Interviewer: The target is an acyl carrier protein from an unclassified Streptomyces, with this sequence: MTDSASPVPAWFARFGQIVKDTCPDPQVGEEPDLALPMADLGIDSLGIVNLVVVIEDEYGLMFPQDLLVPEVFATPLTLWDALREHLLGLDATVPVSQPSARPAS

The starting minibinder is: SSKKSSNEEQVEFLKELLSAVIEKLKEEAGDDEEIKKEIEELEELLEALNKGEIDFDYEAILTIILPVLKYAPRKYIRKLLRKLFRR

Folding the sequences together gives this model.
């Protein structure tokens, strides 16, 4: 791993695909606007429940109870912000290392 | 190929979820007054839904569903979603 190989871009790409797959109409092949309210993307309450289950499967996690609130699910981006912070918290239990390189400091 | 559900389908999901959660909580309640109070509140909601007295829009249904998910095993939720998405 190099410092340029942060996991966050890959996590976001996976998240974007999950949201795109959750959108119900023929525009699934187009990029959804992640800043729109979920309802404006065609994601209804069952779509939200599906997002919870799919995200938990794809990232190997369980949403903490305090994130299962309507405010987190207002838009895909608000959900991403909560997911990213949660993922960073889980990743912090594995020490950040500098692979192959020793610091000269 | 649209997967968008109607309000009626969302209400039916909520009814099935509430029924399963109520059953689970009754098995675990014993003499816990806090759990018994939650059961009563969920039973009142389920009864109102069954009578058709409430016509929920998307936001109202979501506001109820998310807190209730904490009581349901995820494998049950997946099973319920698969049942509904096969329509």
């Amino acid at each position: 791993m190099t410092d340029s190989a942060s996991p966050v871009p890959a996590w976001f790409a996976r998240f974007g695909q999950i949201v795109k797959d959750t959108c119900p109409d023929p525009q699934v092949g187009e990029e959804p606007d992640l800043a729109l309210p979920m309802a404006d993307l065609g994601i209804d309450s069952l779509g939200i429940v599906n997002l919870v289950v799919v995200i938990e499967d794809e990232y190997g996690l369980m949403f903490p109870q305090d994130l299962l609130v309507p405010e987190v699910f207002a838009t895909p981006l608000t959900l991403w912000d909560a997911l990213r912070e949660h993922l960073l918290g889980l990743d912090a239990t594995v020490p950040v290392s500098q692979p192959s390189a020793r610091p000269a400091s | 190929s649209s997967k968008k559900s109607s309000n009626e389908e969302q209400v039916e999901f909520l009814k099935e979820l509430l029924s399963a959660v109520i059953e689970k909580l009754k098995e675990e309640a014993g003499d816990d007054e806090e759990i018994k109070k939650e059961i009563e509140e969920l039973e009142e909601l389920l009864e109102a839904l069954n009578k058709g007295e409430i016509d929920f829009d998307y936001e109202a249904i979501l506001t109820i569903i998310l807190p209730v998910l904490k009581y349901a095993p995820r494998k049950y939720i997946r099973k319920l979603l698969r049942k509904l998405f096969r329509r």

Designer: Every structure here is computed, and every verdict on binding comes from a prediction of the interface rather than a measurement.

Interviewer: What happens to the binder with L62A+L66F+R74L+L81Q?

Designer: Predicted affinity decreases sharply, so the starting design remains the parent. In it, binder Leu62 touches target Ile48, Leu66 rests on target Leu68 through Pro70 and Phe73, Arg74 forms a salt bridge with target Glu56, and Leu81 meets target Val49. The mutant cannot be placed reliably on the target, leaving the responsible mutation unclear.

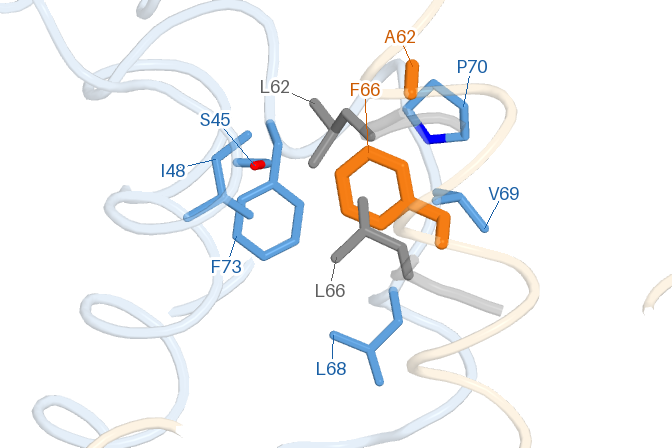
L66F and L62A near target Ile48, Leu68 and Phe73, with old side chains gray, new ones orange and target residues blue. Each close-up shows one of several predicted models, with close polar atoms joined by dashes; the text goes by what most predictions agree on, which may be fewer bonds.

Interviewer: And K4S+Y58H+R78K+F85Y?

Designer: This is predicted to be beneficial and becomes the parent. His58 gives up target Ala39 but hydrogen bonds to the backbone of target Ser45. Lys78 adds a salt bridge to target Asp57. Where Phe85 only grazed target Leu46, Tyr85 lies against it and target Gly47 and Asn50. Position 4 stays marginal. Any of these gains could contribute.

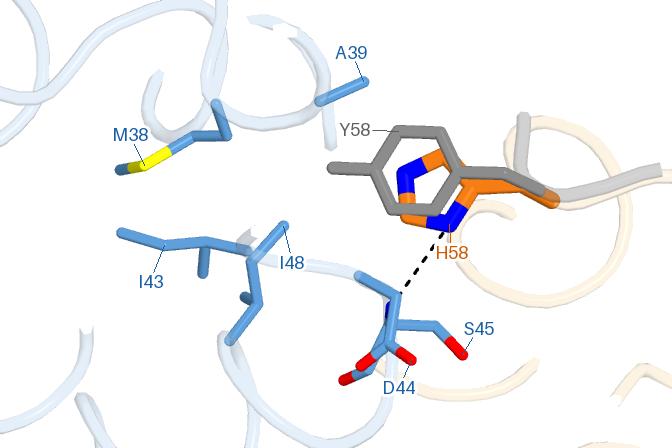
Y58H beside target Ala39, Asp44 and Ser45.

Interviewer: What about S5F+L84A?

Designer: Predicted affinity increases, and both mutations carry forward. In the binder's opening loop, Phe5 loses serine's side-chain hydrogen bond to target Asp44 but keeps the backbone bond and contact with target Leu46. An aromatic ring may suit that greasy neighbor better, although Ala84, still only brushing the same leucine, could also matter.

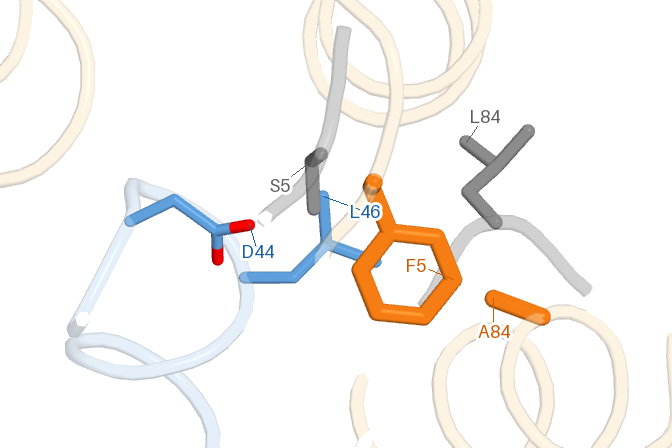
S5F and L84A with target Asp44 and Leu46.

Interviewer: How does S1E+Q10D+L66I+L81V fare?

Designer: It is predicted to be strongly deleterious. In helix 1, Asp10 puts a negative charge beside target Asp44 and loses glutamine's bond to the backbone of target Ser45. Ile66 no longer reaches target Phe73, and binder Phe5 loses its contacts. Repulsion and poorer packing are both plausible causes.

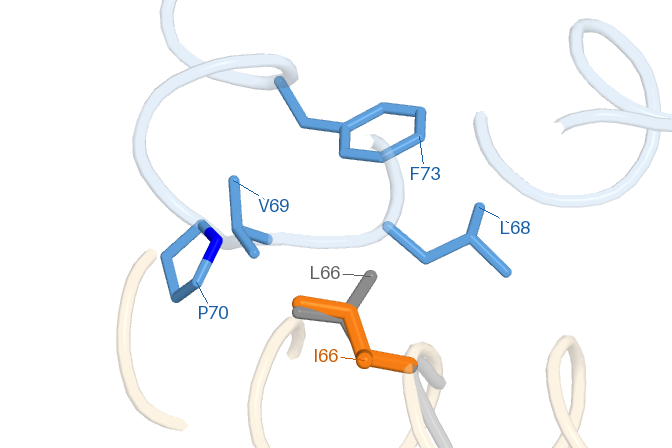
L66I beside target Leu68, Val69, Pro70 and Phe73.

Interviewer: What does I65F do alone?

Designer: Predicted affinity decreases. From helix 3, Ile65 touches target Ser45, Ile48 and Val49, whereas Phe65 misses the isoleucine. Binder His58 also loses its contacts with target Met38 and Phe73, suggesting that the larger ring shifts how this helix sits.

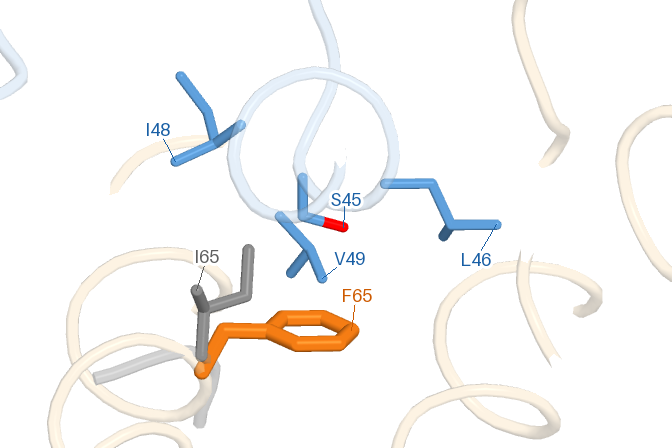
I65F among target Ser45, Ile48 and Val49.

Interviewer: And L69Y+L81W?

Designer: There is a large decrease in predicted affinity. The parent's Leu69 nestles against target Val49, Val52 and Leu68, and its Leu81 against target Val49 and Asn50. Two bulky aromatics may crowd this surface, but no dependable bound arrangement emerges to show it.

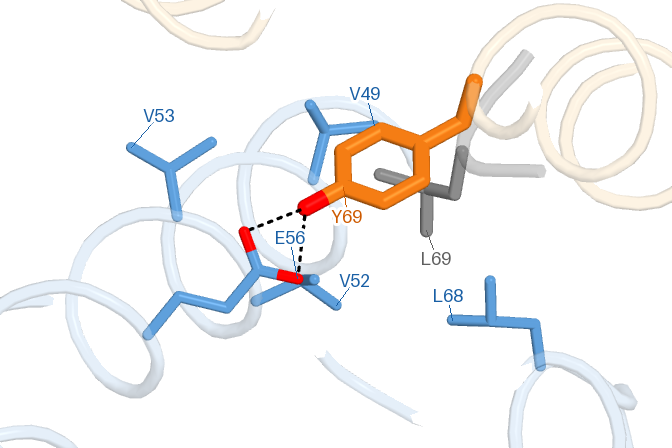
L69Y near target Val49, Val52 and Leu68.

Interviewer: What comes of S2T+L81V?

Designer: The pair is predicted to be highly deleterious. Ser2 makes backbone-to-backbone hydrogen bonds with target Asp21 and Cys23; Thr2 instead bonds through its side chain to the backbone of target Thr22 and Cys23. Val81 keeps leucine's partners, though its shorter reach might loosen the fit. Either mutation could be responsible.

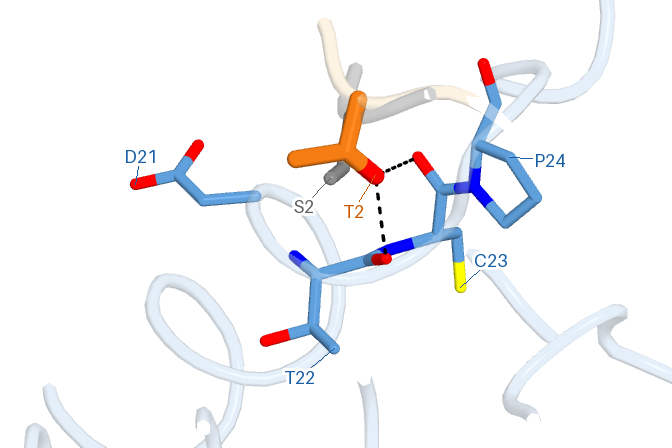
S2T alongside target Asp21, Thr22 and Cys23.

Interviewer: What about E27R?

Designer: It is predicted to be neutral, and the parent stays. Neither residue at this helix 1 position keeps contact with the target, which probably explains why reversing the charge matters so little.

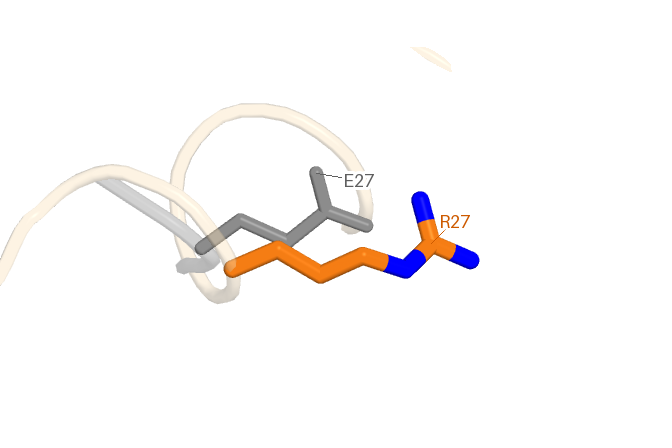
E27R, with no target residue near enough to draw.

Interviewer: And S2L?

Designer: Predicted affinity increases, making this the new parent. Leu2 keeps the backbone bond to target Asp21, loses the one to target Cys23, and extends its packing from target Thr22 to Asn50. Binder Tyr85 also gains a hydrogen bond to the backbone of target Gly47. The longer side chain may help seat the loop.

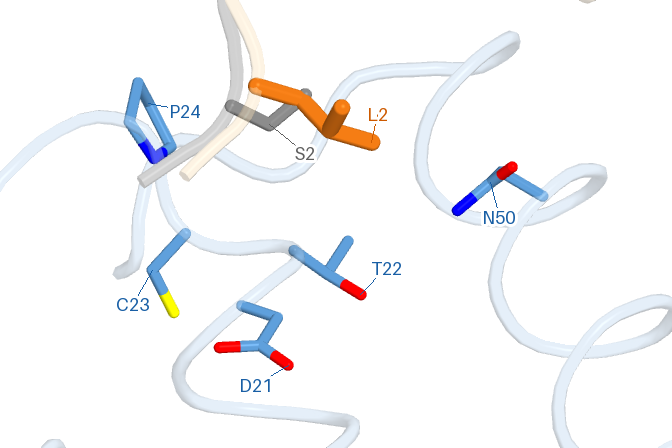
S2L with target Asp21, Thr22 and Asn50.

Interviewer: How does Q10R+H58M+L66A+K78R compare?

Designer: It is predicted to be deleterious. Arg10 gains a salt bridge to target Asp44, Met58 adds hydrophobic contacts, and Arg78 keeps lysine's partners. However, glutamine's hydrogen bonds to target Ser45 disappear, and Ala66 leaves the patch around target Val69 and Phe73. Those losses seem to outweigh the gains.

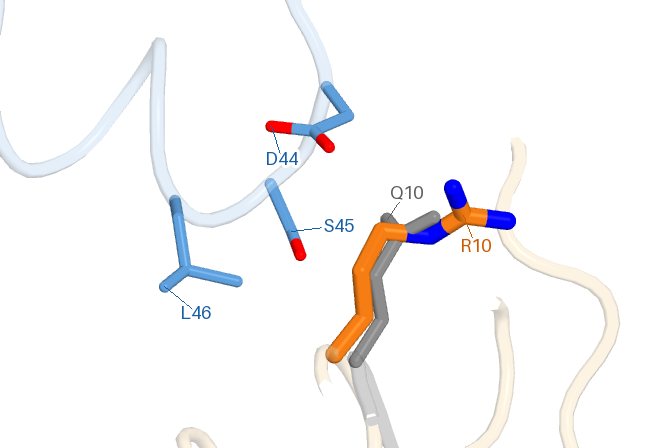
Q10R beside target Asp44, Ser45 and Leu46.

Interviewer: What happens with S1L+L62I+K70T+K78E?

Designer: Predicted affinity decreases. Glu78 cannot keep lysine's salt bridge to target Asp57, Ile62 loses target Pro70 and Phe73, and Thr70 drops a backbone hydrogen bond to target Gln65. Leu1 also slips off target Pro24, so there are several candidate causes.

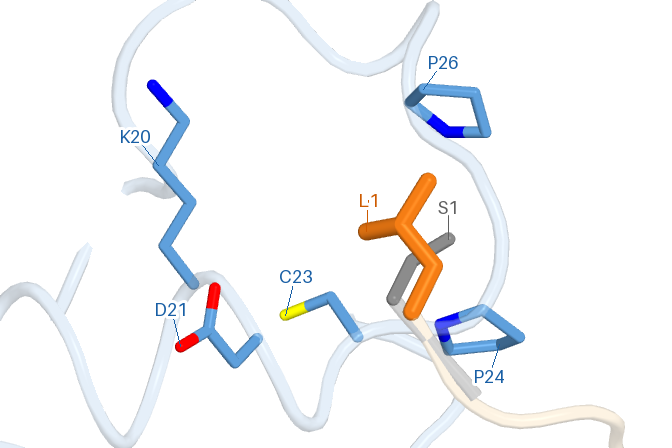
S1L near target Asp21, Cys23 and Pro24.

Interviewer: And F13T+L66I+K70L+L81Y?

Designer: This mutant is predicted to be strongly deleterious. Thr13 and Tyr81 both lose contact with target Val49, and Ile66 again misses target Phe73. Leu70 picks up target Leu68, apparently too little to offset the lost packing and several lost hydrogen bonds.

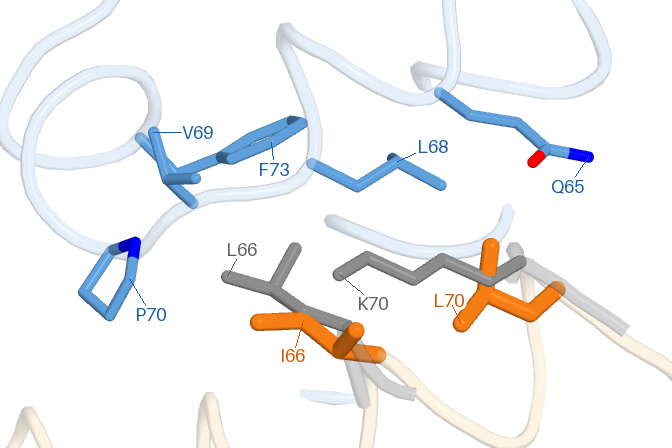
L66I and K70L with target Gln65, Leu68 and Phe73.

Interviewer: What does K3R do?

Designer: Predicted affinity is essentially unchanged, so Lys3 stays. Lysine only skims target Asp44, and arginine skims both that residue and target Pro24. The swap preserves the charge at a loosely engaged loop position.

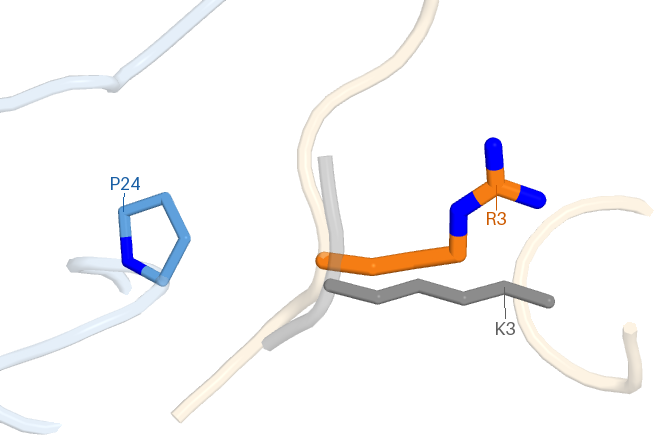
K3R near target Pro24.

Interviewer: How about F5N+Q10E+K70L+Y85T?

Designer: Predicted affinity decreases steeply. Asn5 and Thr85 fall out of contact, taking two aromatic rings off target Leu46, while Leu70 loses the backbone bond to target Gln65. Glu10 preserves glutamine's hydrogen bonds but brings a negative charge near target Asp44, which probably adds to the cost.

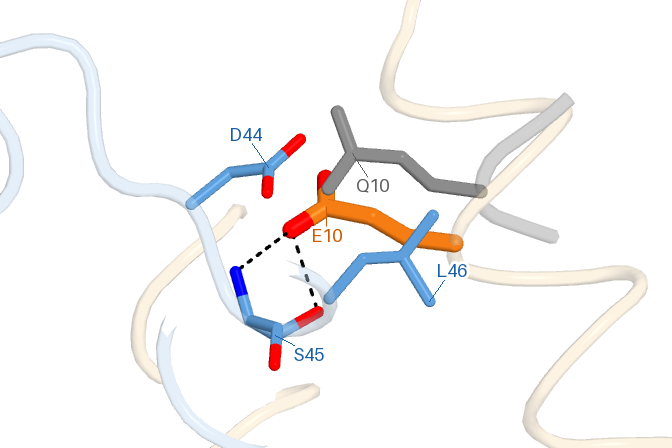
Q10E beside target Asp44, Ser45 and Leu46.

Interviewer: And F5M+L66E?

Designer: Together they are predicted to be highly deleterious. Met5 still touches target Leu46 but loses the backbone bond to target Asp44. Glu66 retains only target Leu68 from leucine's hydrophobic patch. A carboxylate is costly to bury, making it a likely culprit, though its effect is not isolated.

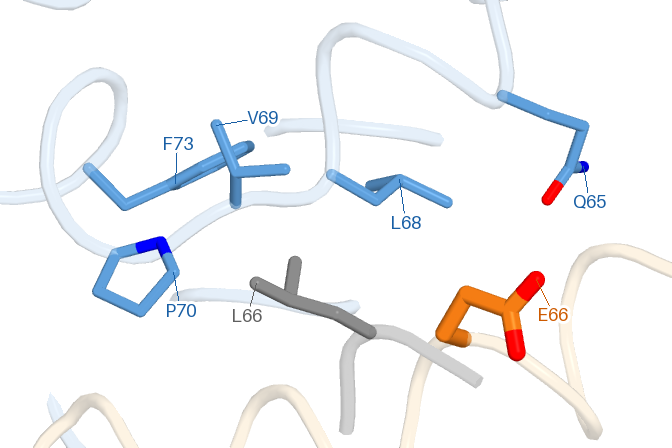
L66E near target Leu68, Val69, Pro70 and Phe73.

Interviewer: What comes of F5G+Q10N+F13Y+L62V?

Designer: A large decrease in predicted affinity. Gly5 loses hold of the target, and the shorter Asn10 bonds to target Asp44 instead of Ser45. Tyr13 gives up target Val49, while Val62 falls short of target Ile48 and Phe73. Even similar side chains appear to miss the parent's fit.

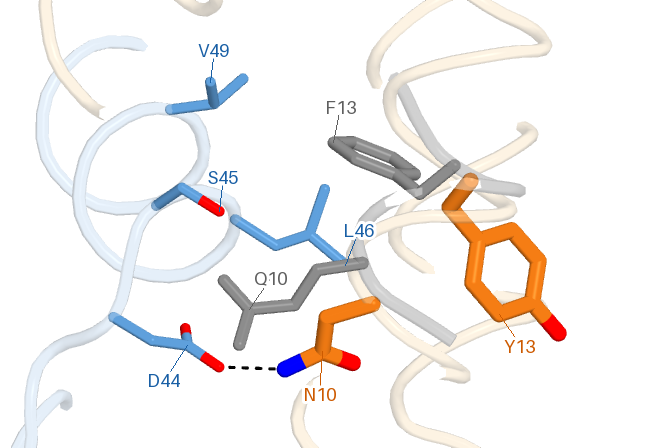
Q10N and F13Y with target Asp44, Ser45, Leu46 and Val49.

Interviewer: What about S19K+F56T?

Designer: The pair is predicted to be neutral and is not kept. Position 19 in helix 1 and position 56 in a loop make no lasting target contact before or after mutation.

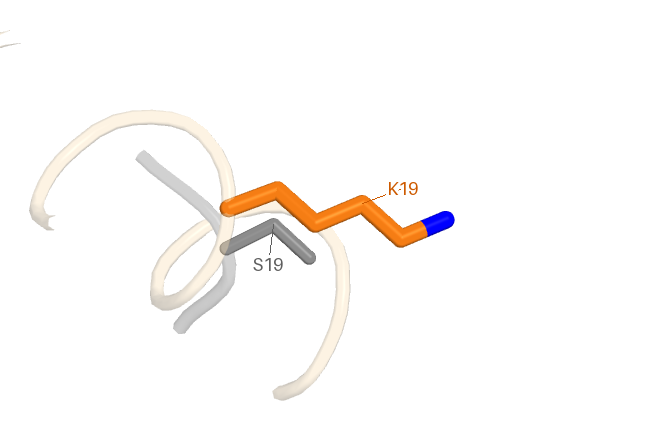
S19K, with no target residue close enough to show.

Interviewer: And I65V+I77A?

Designer: Predicted affinity stays about level, and the parent is retained. Val65 keeps target Ser45 and Ile48 but loses target Val49, while Ala77 only brushes target Val53, which isoleucine contacted fully. These positions seem to tolerate trimming, although the contacts alone do not say why.

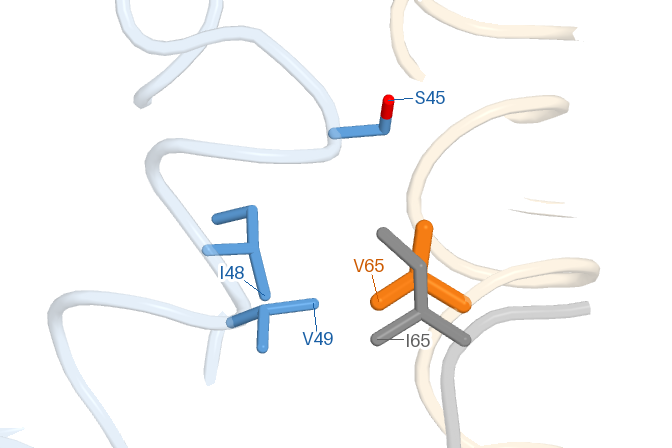
I65V among target Ser45, Ile48 and Val49.

Interviewer: How does L69Y+K78R fare?

Designer: It is predicted to be deleterious. Tyr69 adds target Val49 and Val53 to leucine's contacts and hydrogen bonds to target Glu56, while Arg78 keeps the salt bridge to target Asp57. Binder Arg74 loses target Met62, but that also happens in neutral mutants. The contacts do not explain this outcome; crowding by tyrosine is one possibility.

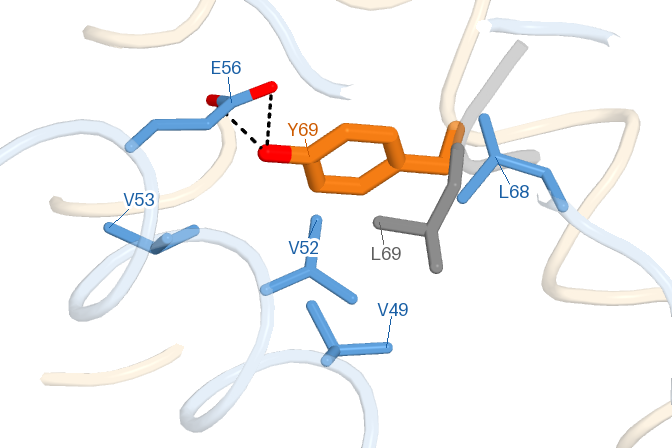
L69Y with target Val49, Val53, Glu56 and Leu68.

Interviewer: Which design is best overall?

Designer: The parent carrying S2L+K4S+S5F+Y58H+R78K+L84A+F85Y. Its predicted affinity is far above that of the start, and its interface is modelled with confidence.

Its sequence is: SLKSFSNEEQVEFLKELLSAVIEKLKEEAGDDEEIKKEIEELEELLEALNKGEIDFDHEAILTIILPVLKYAPRKYIKKLLRKAYRR

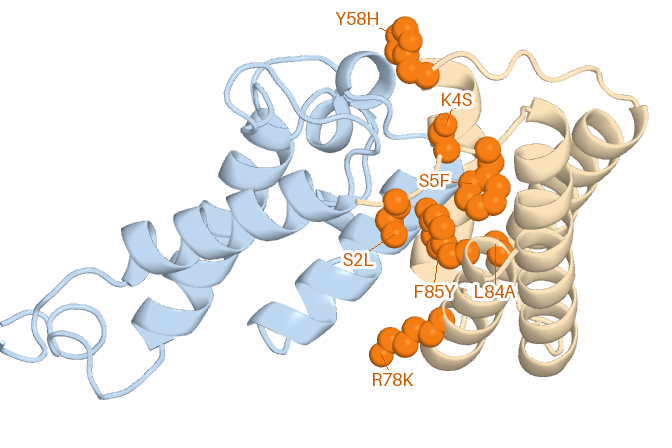
The whole final complex, with the target pale blue, the binder pale orange and side chains that differ from the start as orange spheres.

Interviewer: What does this target want from a binder?

Designer: The predictions favor well-fitted hydrophobic side chains along the target surface running from Leu46 to Val53. Binder Phe5, Phe13 and Tyr85 gather around target Leu46, with Ile65, Leu69 and Leu81 covering the neighboring nonpolar residues. Leucines at binder positions 62 and 66 serve the patch around target Pro70 and Phe73. Leucine at position 2 is the one predicted gain traced to a single mutation.

They also favor specific polar partners: an uncharged glutamine at binder position 10 for target Ser45, and positive side chains at 74 and 78 facing target Glu56 and Asp57.

They disfavor acids at binder positions 10, 66 and 78, larger aromatics at 65, 69 and 81, and shortened or beta-branched replacements for the leucines at 62, 66 and 81. Apart from I65F, those warnings come from combined mutations, so each is an inference about its position.